# Changing a nanobody's side chains against a cell division protein from Aminiphilus

The target is a cell division protein from Aminiphilus, possibly one domain of it.

Target sequence: MDERTYETLVLGTRLFIDLWSVKGFVPVNCEHPEDVRTVWSRLVEERVAFILVEEGWFERLPHPVKQRIHHMGRPVWVPFPDMKLRED

Starting nanobody, the binder: QVQLQESGGGLVAAGGSLRLSCAASGNTFGILIMGWYRQAPGKERELVASIVGKNNAFYADSVKGRFTISRDNAKNTVYLAMASLKPEDTAVYYCAAGTPGALLGYFRDSELYDYWGQGTQVTVSS

Predicted complex (target, then binder):
């Protein structure tokens, strides 16, 4: 597929999703990482290329899910901290 | 803000190898994506390779298998190892860096990158 059909999703807490959806990322509502299975089919749709994910949210995913993400190779999950708050 | 400085360009015979480096300095917090673009005379600037985070590399079809992008996060430096060079690889090579916005264009929309280097010339003689 060419780049015109690809989607870039965003996952995280509501605040993270709202911040990045303003910039054009497509929100997926799953505030609790333990519920990721309920949205999994959306996350792995063929046209999804990237998932921008709040770092803390991503780290709380069950280890088997993280292993599956790594093994699949696509979509590429991209953990990102909140730049505006910067870590203490 | 962030300054990008390329190095490693030059003249090389076809079939040869070069390694480009791009060092980022300044406030590099939040730089998620780094990559290489090139522009040959009379042509549009085109993606060569991008790296997201530490290990997720993406390549233009024309360089796949010949070029390797890598990143040293400790020095905020990205590298492009170029092998099996062809005269068609002759171009000015530009380093680019950005926040997550660059993902939205699948690395091909140069306006989504926040920072650019000045470029380094690569010339491949036949």
């Amino acid at each position: 597929m060419d780049e015109r059909t690809y989607e870039t999703l965003v996952l995280g807490t509501r605040l993270f999703i709202d911040l990045w959806s303003v910039k054009g990322f497509v929100p997926v509502n799953c505030e609790h990482p333990e519920d990721v299975r309920t949205v999994w089919s959306r996350l792995v749709e063929e046209r999804v290329a990237f998932i921008l994910v709040e770092e803390g949210w991503f780290e709380r995913l069950p280890h088997p899910v993280k292993q599956r993400i790594h093994h699949m190779g696509r979509p590429v999950w991209v953990p990102f901290p909140d730049m505006k708050l910067r870590e203490d | 803000q962030v300054q990008l400085q390329e190095s490693g360009g030059g003249l090389v015979a076809a079939g040869g190898s070069l390694r480009l480096s791009c060092a980022a300095s300044g406030n590099t917090f939040g730089i998620l994506i780094m990559g290489w673009y090139r522009q040959a005379p009379g042509k549009e600037r085109e993606l060569v390779a991008s790296i997201v985070g530490k290990n997720n590399a993406f390549y233009a079809d024309s360089v796949k298998g010949r070029f390797t992008i890598s990143r040293d996060n400790a020095k905020n430096t990205v590298y492009l190892a170029m092998a099996s060079l062809k005269p068609e690889d002759t171009a000015v090579y530009y380093c680019a860096a950005g926040t997550p916005g660059a993902l939205l264009g699948y690395f091909r929309d140069s306006e989504l990158y926040d920072y650019w280097g000045q470029g380094t010339q690569v010339t491949v003689s036949s």

All structures and outcomes here are computed by a structure prediction model; no binding has been measured. Residues are numbered sequentially along each chain.

## V52E and Y106D

The first mutant changes the starting design, which serves as the reference, at Val52 in CDR2 and Tyr106 in CDR3. The pair is predicted to be severely damaging, so the reference stays. In the reference, Val52 packs against target Val78, and Tyr106 lies against target Glu3, Tyr6, Ala49 and Phe50. The model finds no reliable placement for either new side chain. Both replacements bring negative charge, which probably suits neither the greasy surface at Val78 nor the neighbourhood of the acidic Glu3.

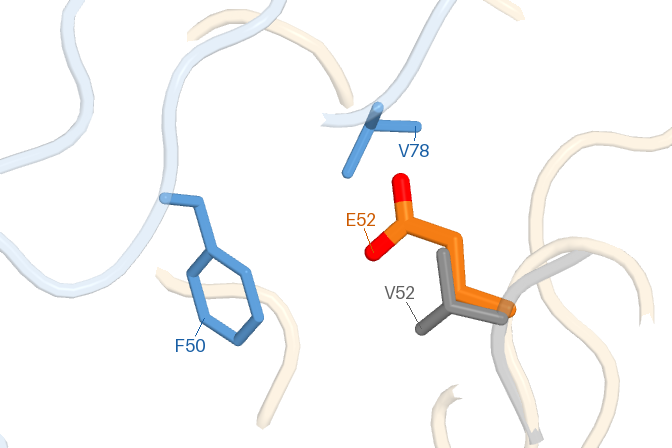
V52E, with the old binder side chain in gray, the new one in orange and target residues Phe50 and Val78 in blue, the mutant laid onto the earlier pose. Each close-up shows one of several predicted models, with close polar atoms joined by dashes; the description keeps to bonds found in a majority of the models.

## V52G and L104D

This mutant pairs a replacement at Val52 with one at Leu104 in CDR3. It scores far below the reference, which is kept. Leu104 normally packs on target Thr8, Gly24 and Phe25, while Val52 covers Val78. Neither new residue is placed with confidence. Glycine has no side chain to cover Val78, and aspartate puts a charge beside Phe25; either could contribute, and the pair cannot separate them.

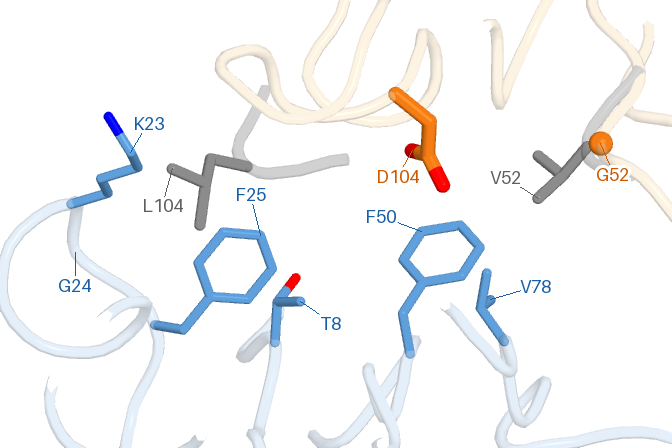
L104D and V52G, laid onto the earlier pose, with target residues including Thr8, Phe25, Phe50 and Val78.

## L104V

Here Leu104 alone becomes valine, and the modelled interface deteriorates sharply; the reference is unchanged. The leucine's contacts with target Thr8, Gly24 and Phe25 have no dependable counterpart in the mutant. Valine is just as hydrophobic in character but smaller, so the likely problem is lost reach rather than lost greasiness.

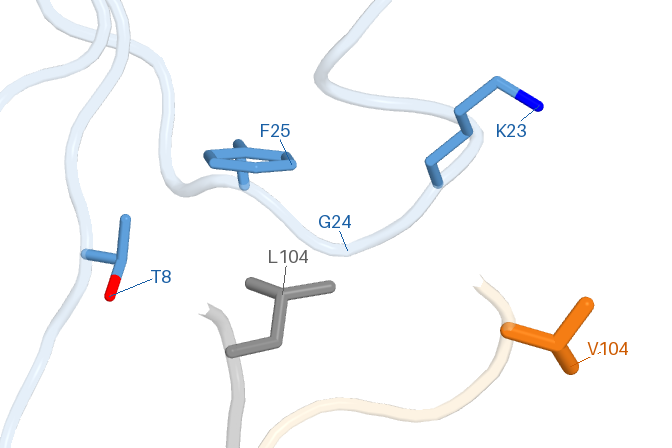
L104V, laid onto the earlier pose, near target residues Thr8, Lys23, Gly24 and Phe25.

## T99R and P100K

Two neighbours in CDR3 change together, and the mutant is expected to have greatly reduced affinity. The reference stands. Thr99 makes no steady contact with the target, but Pro100 sits against target Trp20, Leu52 and Phe80. The model settles on no position for the arginine or the lysine. Two positive charges beside a largely hydrophobic patch are a plausible cause, though the share of each is unknown.

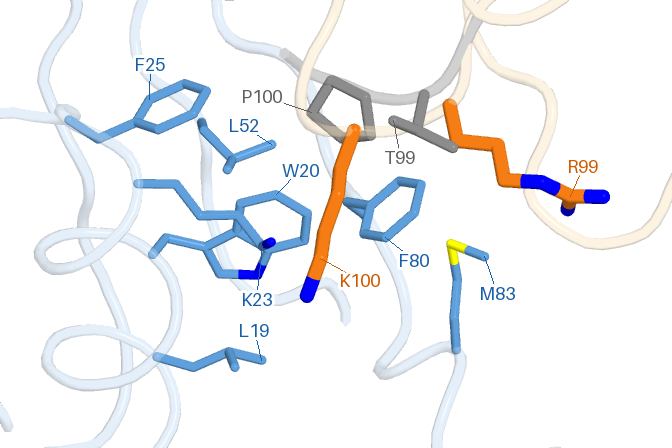
P100K and T99R, laid onto the earlier pose, with target residues including Trp20, Lys23, Leu52 and Phe80.

## F29G

Phe29, in CDR1, is replaced by glycine. This mutant scores below the reference, though less drastically than those before it, and is not carried forward. Phe29 packs on target Met83 and Arg86; in the mutant, this part of the loop has no confident position. Glycine removes the whole aromatic side chain, which probably leaves that edge of the target uncovered.

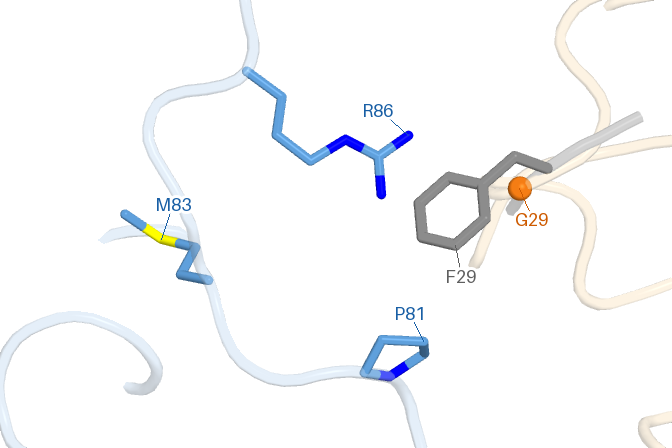
F29G, with target residues Pro81, Met83 and Arg86.

## Y106W

Tyr106 becomes tryptophan, one aromatic residue for another. The replacement is predicted to weaken binding, and the reference remains in place. The contacts do not say why: Trp106 packs on the same target residues as the tyrosine did, Glu3, Tyr6, Ala49 and Phe50. Tryptophan's greater bulk may fit less comfortably, but that is only a guess.

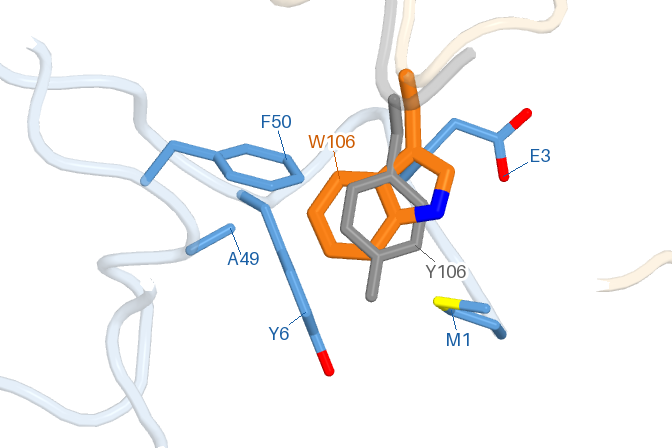
Y106W, with target residues Met1, Glu3, Tyr6, Ala49 and Phe50.

## G30T and L103Y

Gly30 in CDR1 and Leu103 in CDR3 change together. The modelled interface is much worse, and the reference is retained. Gly30 makes only slight contact with target Phe80, whereas Leu103 packs on Phe25 and Phe50. Both new residues lack a trustworthy placement. Tyrosine is larger and more polar than leucine, a possible poor match to the two phenylalanines, but this mutant cannot say which replacement does the harm.

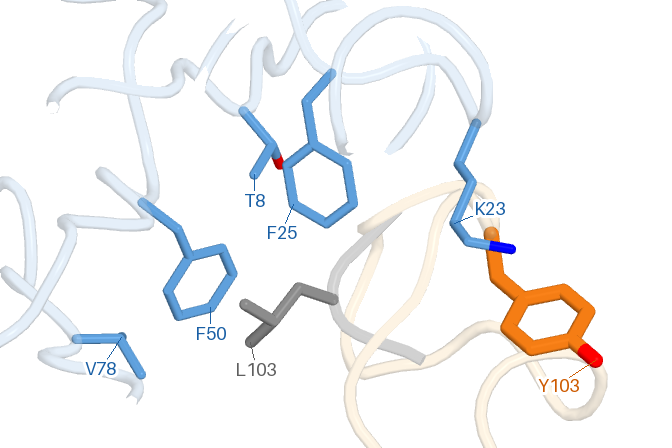
L103Y, laid onto the earlier pose, near target residues Thr8, Lys23, Phe25, Phe50 and Val78.

## L32V and T99L

This mutant trims Leu32 in CDR1 to valine and turns Thr99 into leucine. The pair is predicted to be advantageous, and the mutant becomes the new reference. Val32 keeps the leucine's packing on target Val78 and Phe80, and Leu99, like the threonine, has no steady target contact. Elsewhere, Val52 gains packing on Phe50 while Phe29 gives up Arg86. The extra hydrophobic contact at Val52 may help, but the gain cannot be assigned to either replacement.

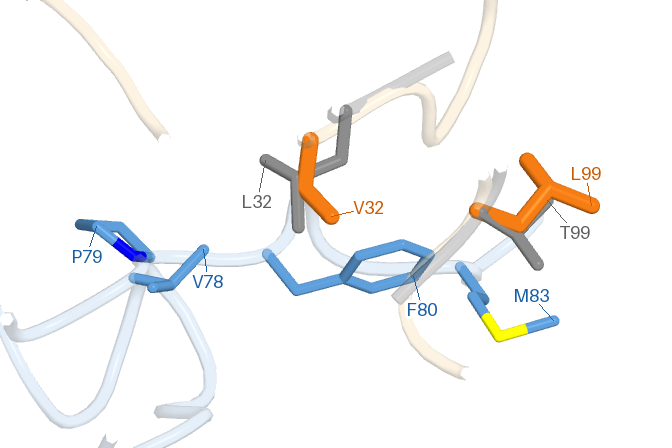
L32V and T99L, with target residues Val78, Pro79, Phe80 and Met83.

## P100V and L104Y

Two CDR3 residues of the new reference are replaced at once, and the mutant falls far below it; the reference does not move. Pro100 now packs on target Trp20, Phe25, Leu52 and Phe80, and Leu104 on Phe25. The model is unsure where either new side chain goes. Valine is still hydrophobic, so lost greasiness cannot be the whole story at position 100, while tyrosine adds bulk and polarity at 104.

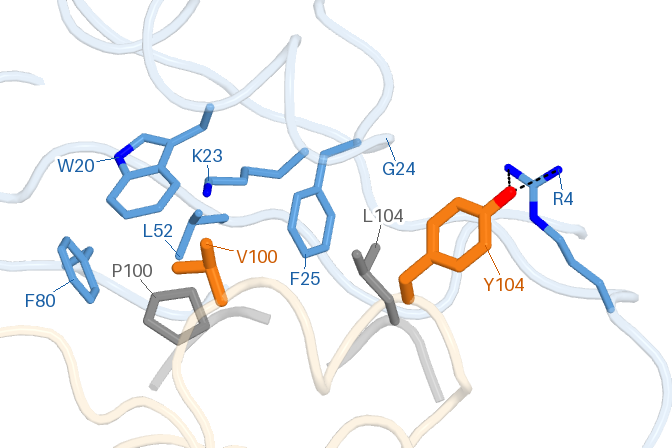
P100V and L104Y, with target residues including Trp20, Phe25, Leu52 and Phe80.

## G30R

Gly30 becomes arginine, a change expected to reduce affinity strongly. The reference is kept. The glycine only grazes target Phe80, and the arginine actually packs on it, so the listed contacts alone do not explain the result. A long, charged side chain where there was none may be costly to accommodate.

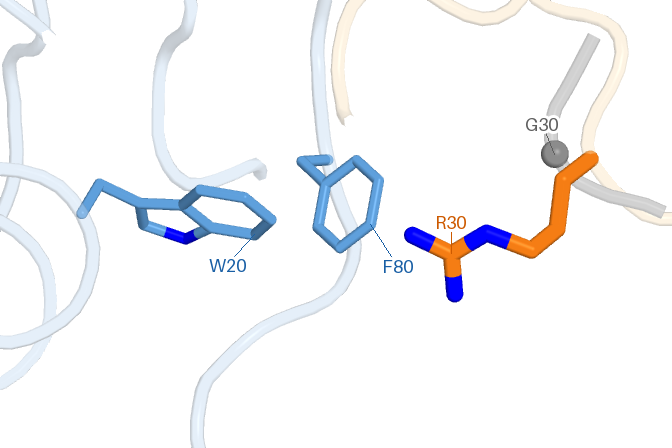
G30R, with the old binder laid onto the new pose and target residues Trp20 and Phe80.

## L103Y

Now Leu103 changes to tyrosine by itself, in the current reference. The replacement is predicted to be severely damaging, so nothing is carried forward. Leu103 packs here on target Phe50 and Val78, and the tyrosine finds no confident place. The harm therefore does not need a change at Gly30. Tyrosine's size and polar hydroxyl probably suit this hydrophobic spot poorly.

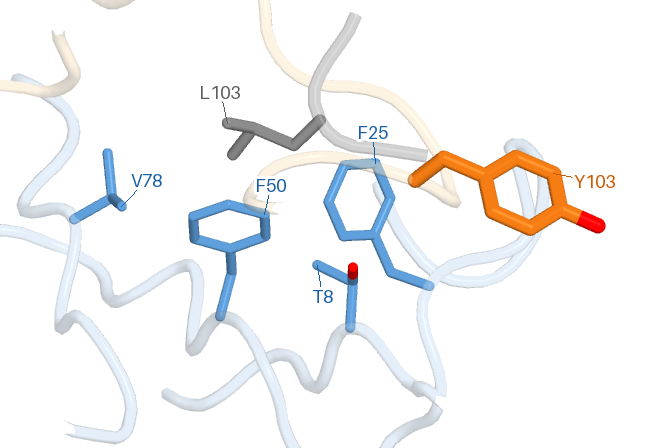
L103Y, laid onto the earlier pose, near target residues Thr8, Phe25, Phe50 and Val78.

## P100I

Pro100 alone becomes isoleucine, and the modelled interface deteriorates greatly. The reference survives. The proline's packing on target Trp20, Phe25, Leu52 and Phe80 is not reliably reproduced. Since isoleucine is thoroughly hydrophobic, the site seems to want proline's compact, rigid ring and not just any greasy side chain.

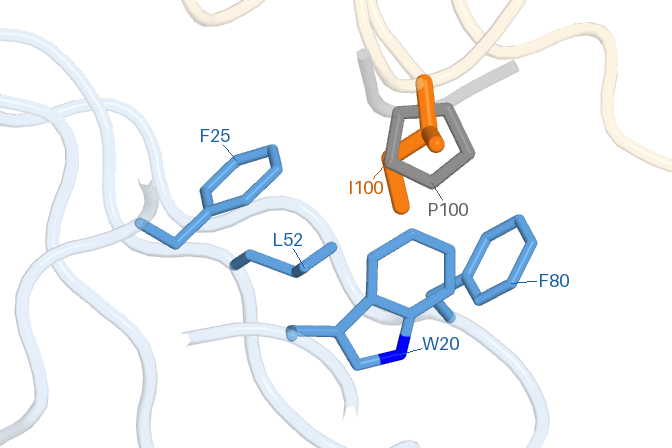
P100I, with target residues Trp20, Phe25, Leu52 and Phe80.

## V52T and N56S

Two CDR2 residues change, Val52 to threonine and Asn56 to serine. The mutant scores below the reference, which stays. Val52 packs on target Phe50; Thr52 loses that and makes only light contact with Val76 and Val78. Ser56 still packs on Val76, as the asparagine did. Threonine's added polarity is a reasonable suspect, but the replacements were not tested apart.

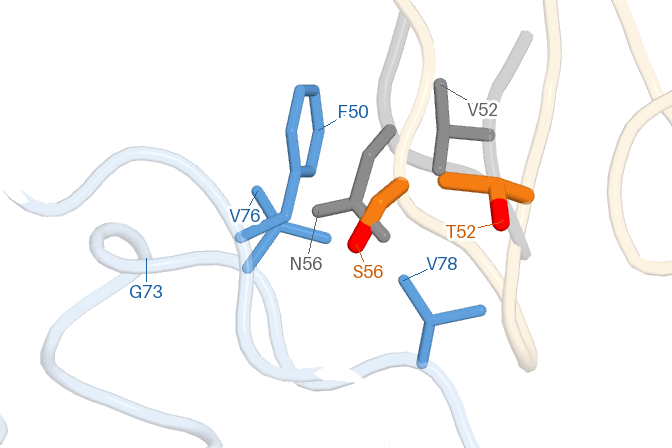
V52T and N56S, with target residues Phe50, Gly73, Val76 and Val78.

## F29L and L104F

This mutant swaps an aromatic for an aliphatic residue in CDR1 and does the reverse in CDR3. It is predicted to bind far more weakly, and the reference holds. Phe29 packs on target Phe80, Pro81 and Met83, but Leu29 only brushes Pro81. Phe104 keeps Phe25 and adds Gly24, yet Leu103 loses Val78. The lost packing may outweigh what is gained, with the blame shared or unshared.

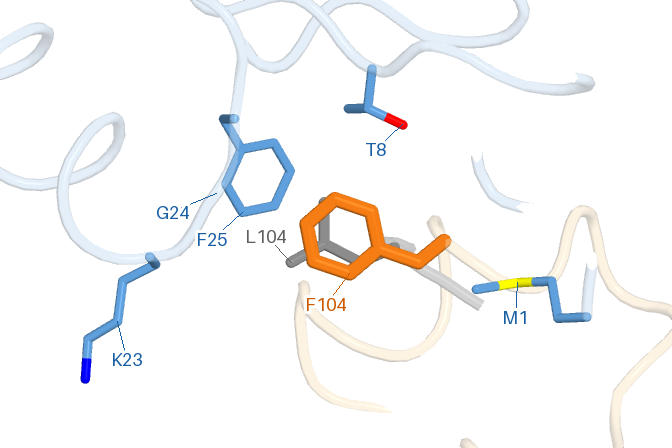
L104F, with target residues Met1, Thr8, Lys23, Gly24 and Phe25.

## F107L

Phe107, in CDR3, is replaced by leucine. The modelled interface improves, and this mutant becomes the reference. Leu107 packs on target Phe50 just as the phenylalanine did, while Val32 loses its contact with Phe80. The contacts thus show no clear source for the gain; a smaller side chain that remains hydrophobic may simply fit better.

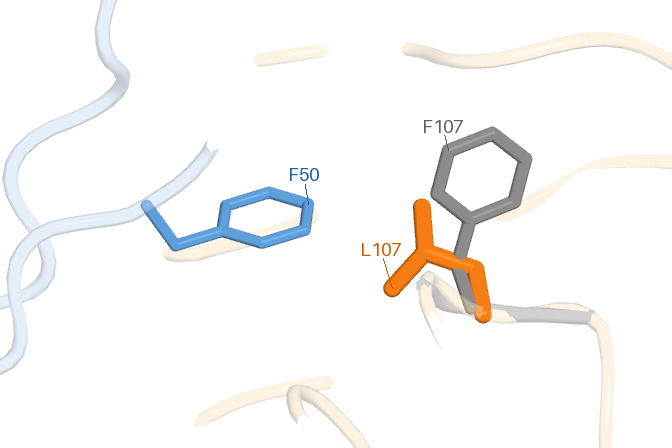
F107L, with target residue Phe50.

## I33V and Y106M

Ile33 in CDR1 becomes valine and Tyr106 becomes methionine. Together they are predicted to strengthen binding, and the mutant replaces the reference. Position 33 has no steady target contact before or after. Tyr106 packs on target Tyr6, Glu7, Ala49 and Phe50, and its side chain hydrogen-bonds to the backbone of Tyr6 and Glu7. Met106 gives up those bonds and Glu7 but keeps the other packing. Hydrophobic contact may count for more here than the hydrogen bonds, although the part played by I33V is unknown.

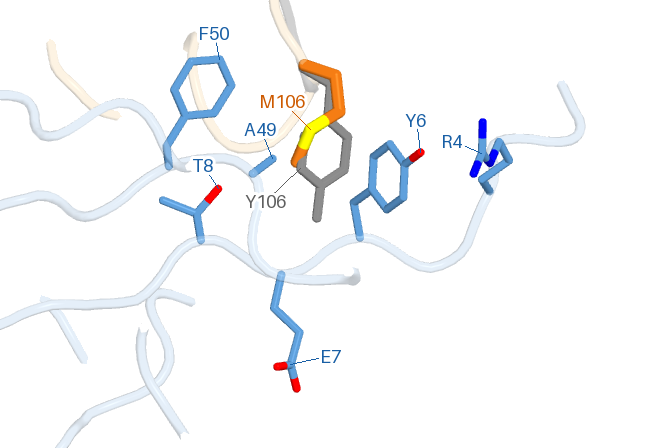
Y106M, with target residues including Tyr6, Glu7, Ala49 and Phe50.

## The overall best design

The I33V and Y106M mutant is the best design overall. It also carries L32V, T99L and F107L, and is predicted to be far better than the starting design, with a confidently modelled interface.

Final nanobody: QVQLQESGGGLVAAGGSLRLSCAASGNTFGIVVMGWYRQAPGKERELVASIVGKNNAFYADSVKGRFTISRDNAKNTVYLAMASLKPEDTAVYYCAAGLPGALLGMLRDSELYDYWGQGTQVTVSS

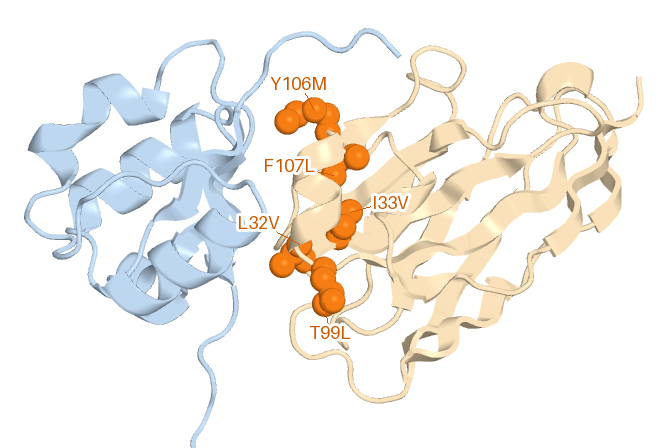
The whole final complex, with the target in pale blue, the binder in pale orange and the side chains that differ from the start as orange spheres.

## What this target wants from a binder

The predictions favor a mostly hydrophobic binder surface, built largely from CDR3, over target Trp20, Phe25, Phe50, Leu52, Val78 and Phe80. Pro100 is the most exacting position: isoleucine alone is badly damaging, and the mutants carrying lysine or valine there fare no better. Leucine is favored at 103, where tyrosine fails alone, and at 104, where valine fails alone and aspartate, tyrosine and phenylalanine all appear in losing pairs.

Around target Phe50, leucine is preferred to phenylalanine at 107. At 106, methionine appears in a winning pair, tryptophan does worse than tyrosine, and aspartate appears in a losing pair. In CDR1, an aromatic residue at 29 is worth keeping, since glycine weakens the prediction and leucine belongs to a losing pair. Gly30 is best left small, as arginine there is strongly unfavorable. Valine at 32 is compatible with the best design, though its own effect is unproven.

In CDR2, valine at 52 looks sound, because every mutant that replaces it loses, but always alongside another change. Asn56 and Phe58 pack on target Val76 and Phe50; the first was changed only in a pair and the second never, so their importance remains open. Above all, the predictions advise against putting charge into this greasy surface, and against assuming that a side chain that keeps its contacts also keeps its predicted affinity.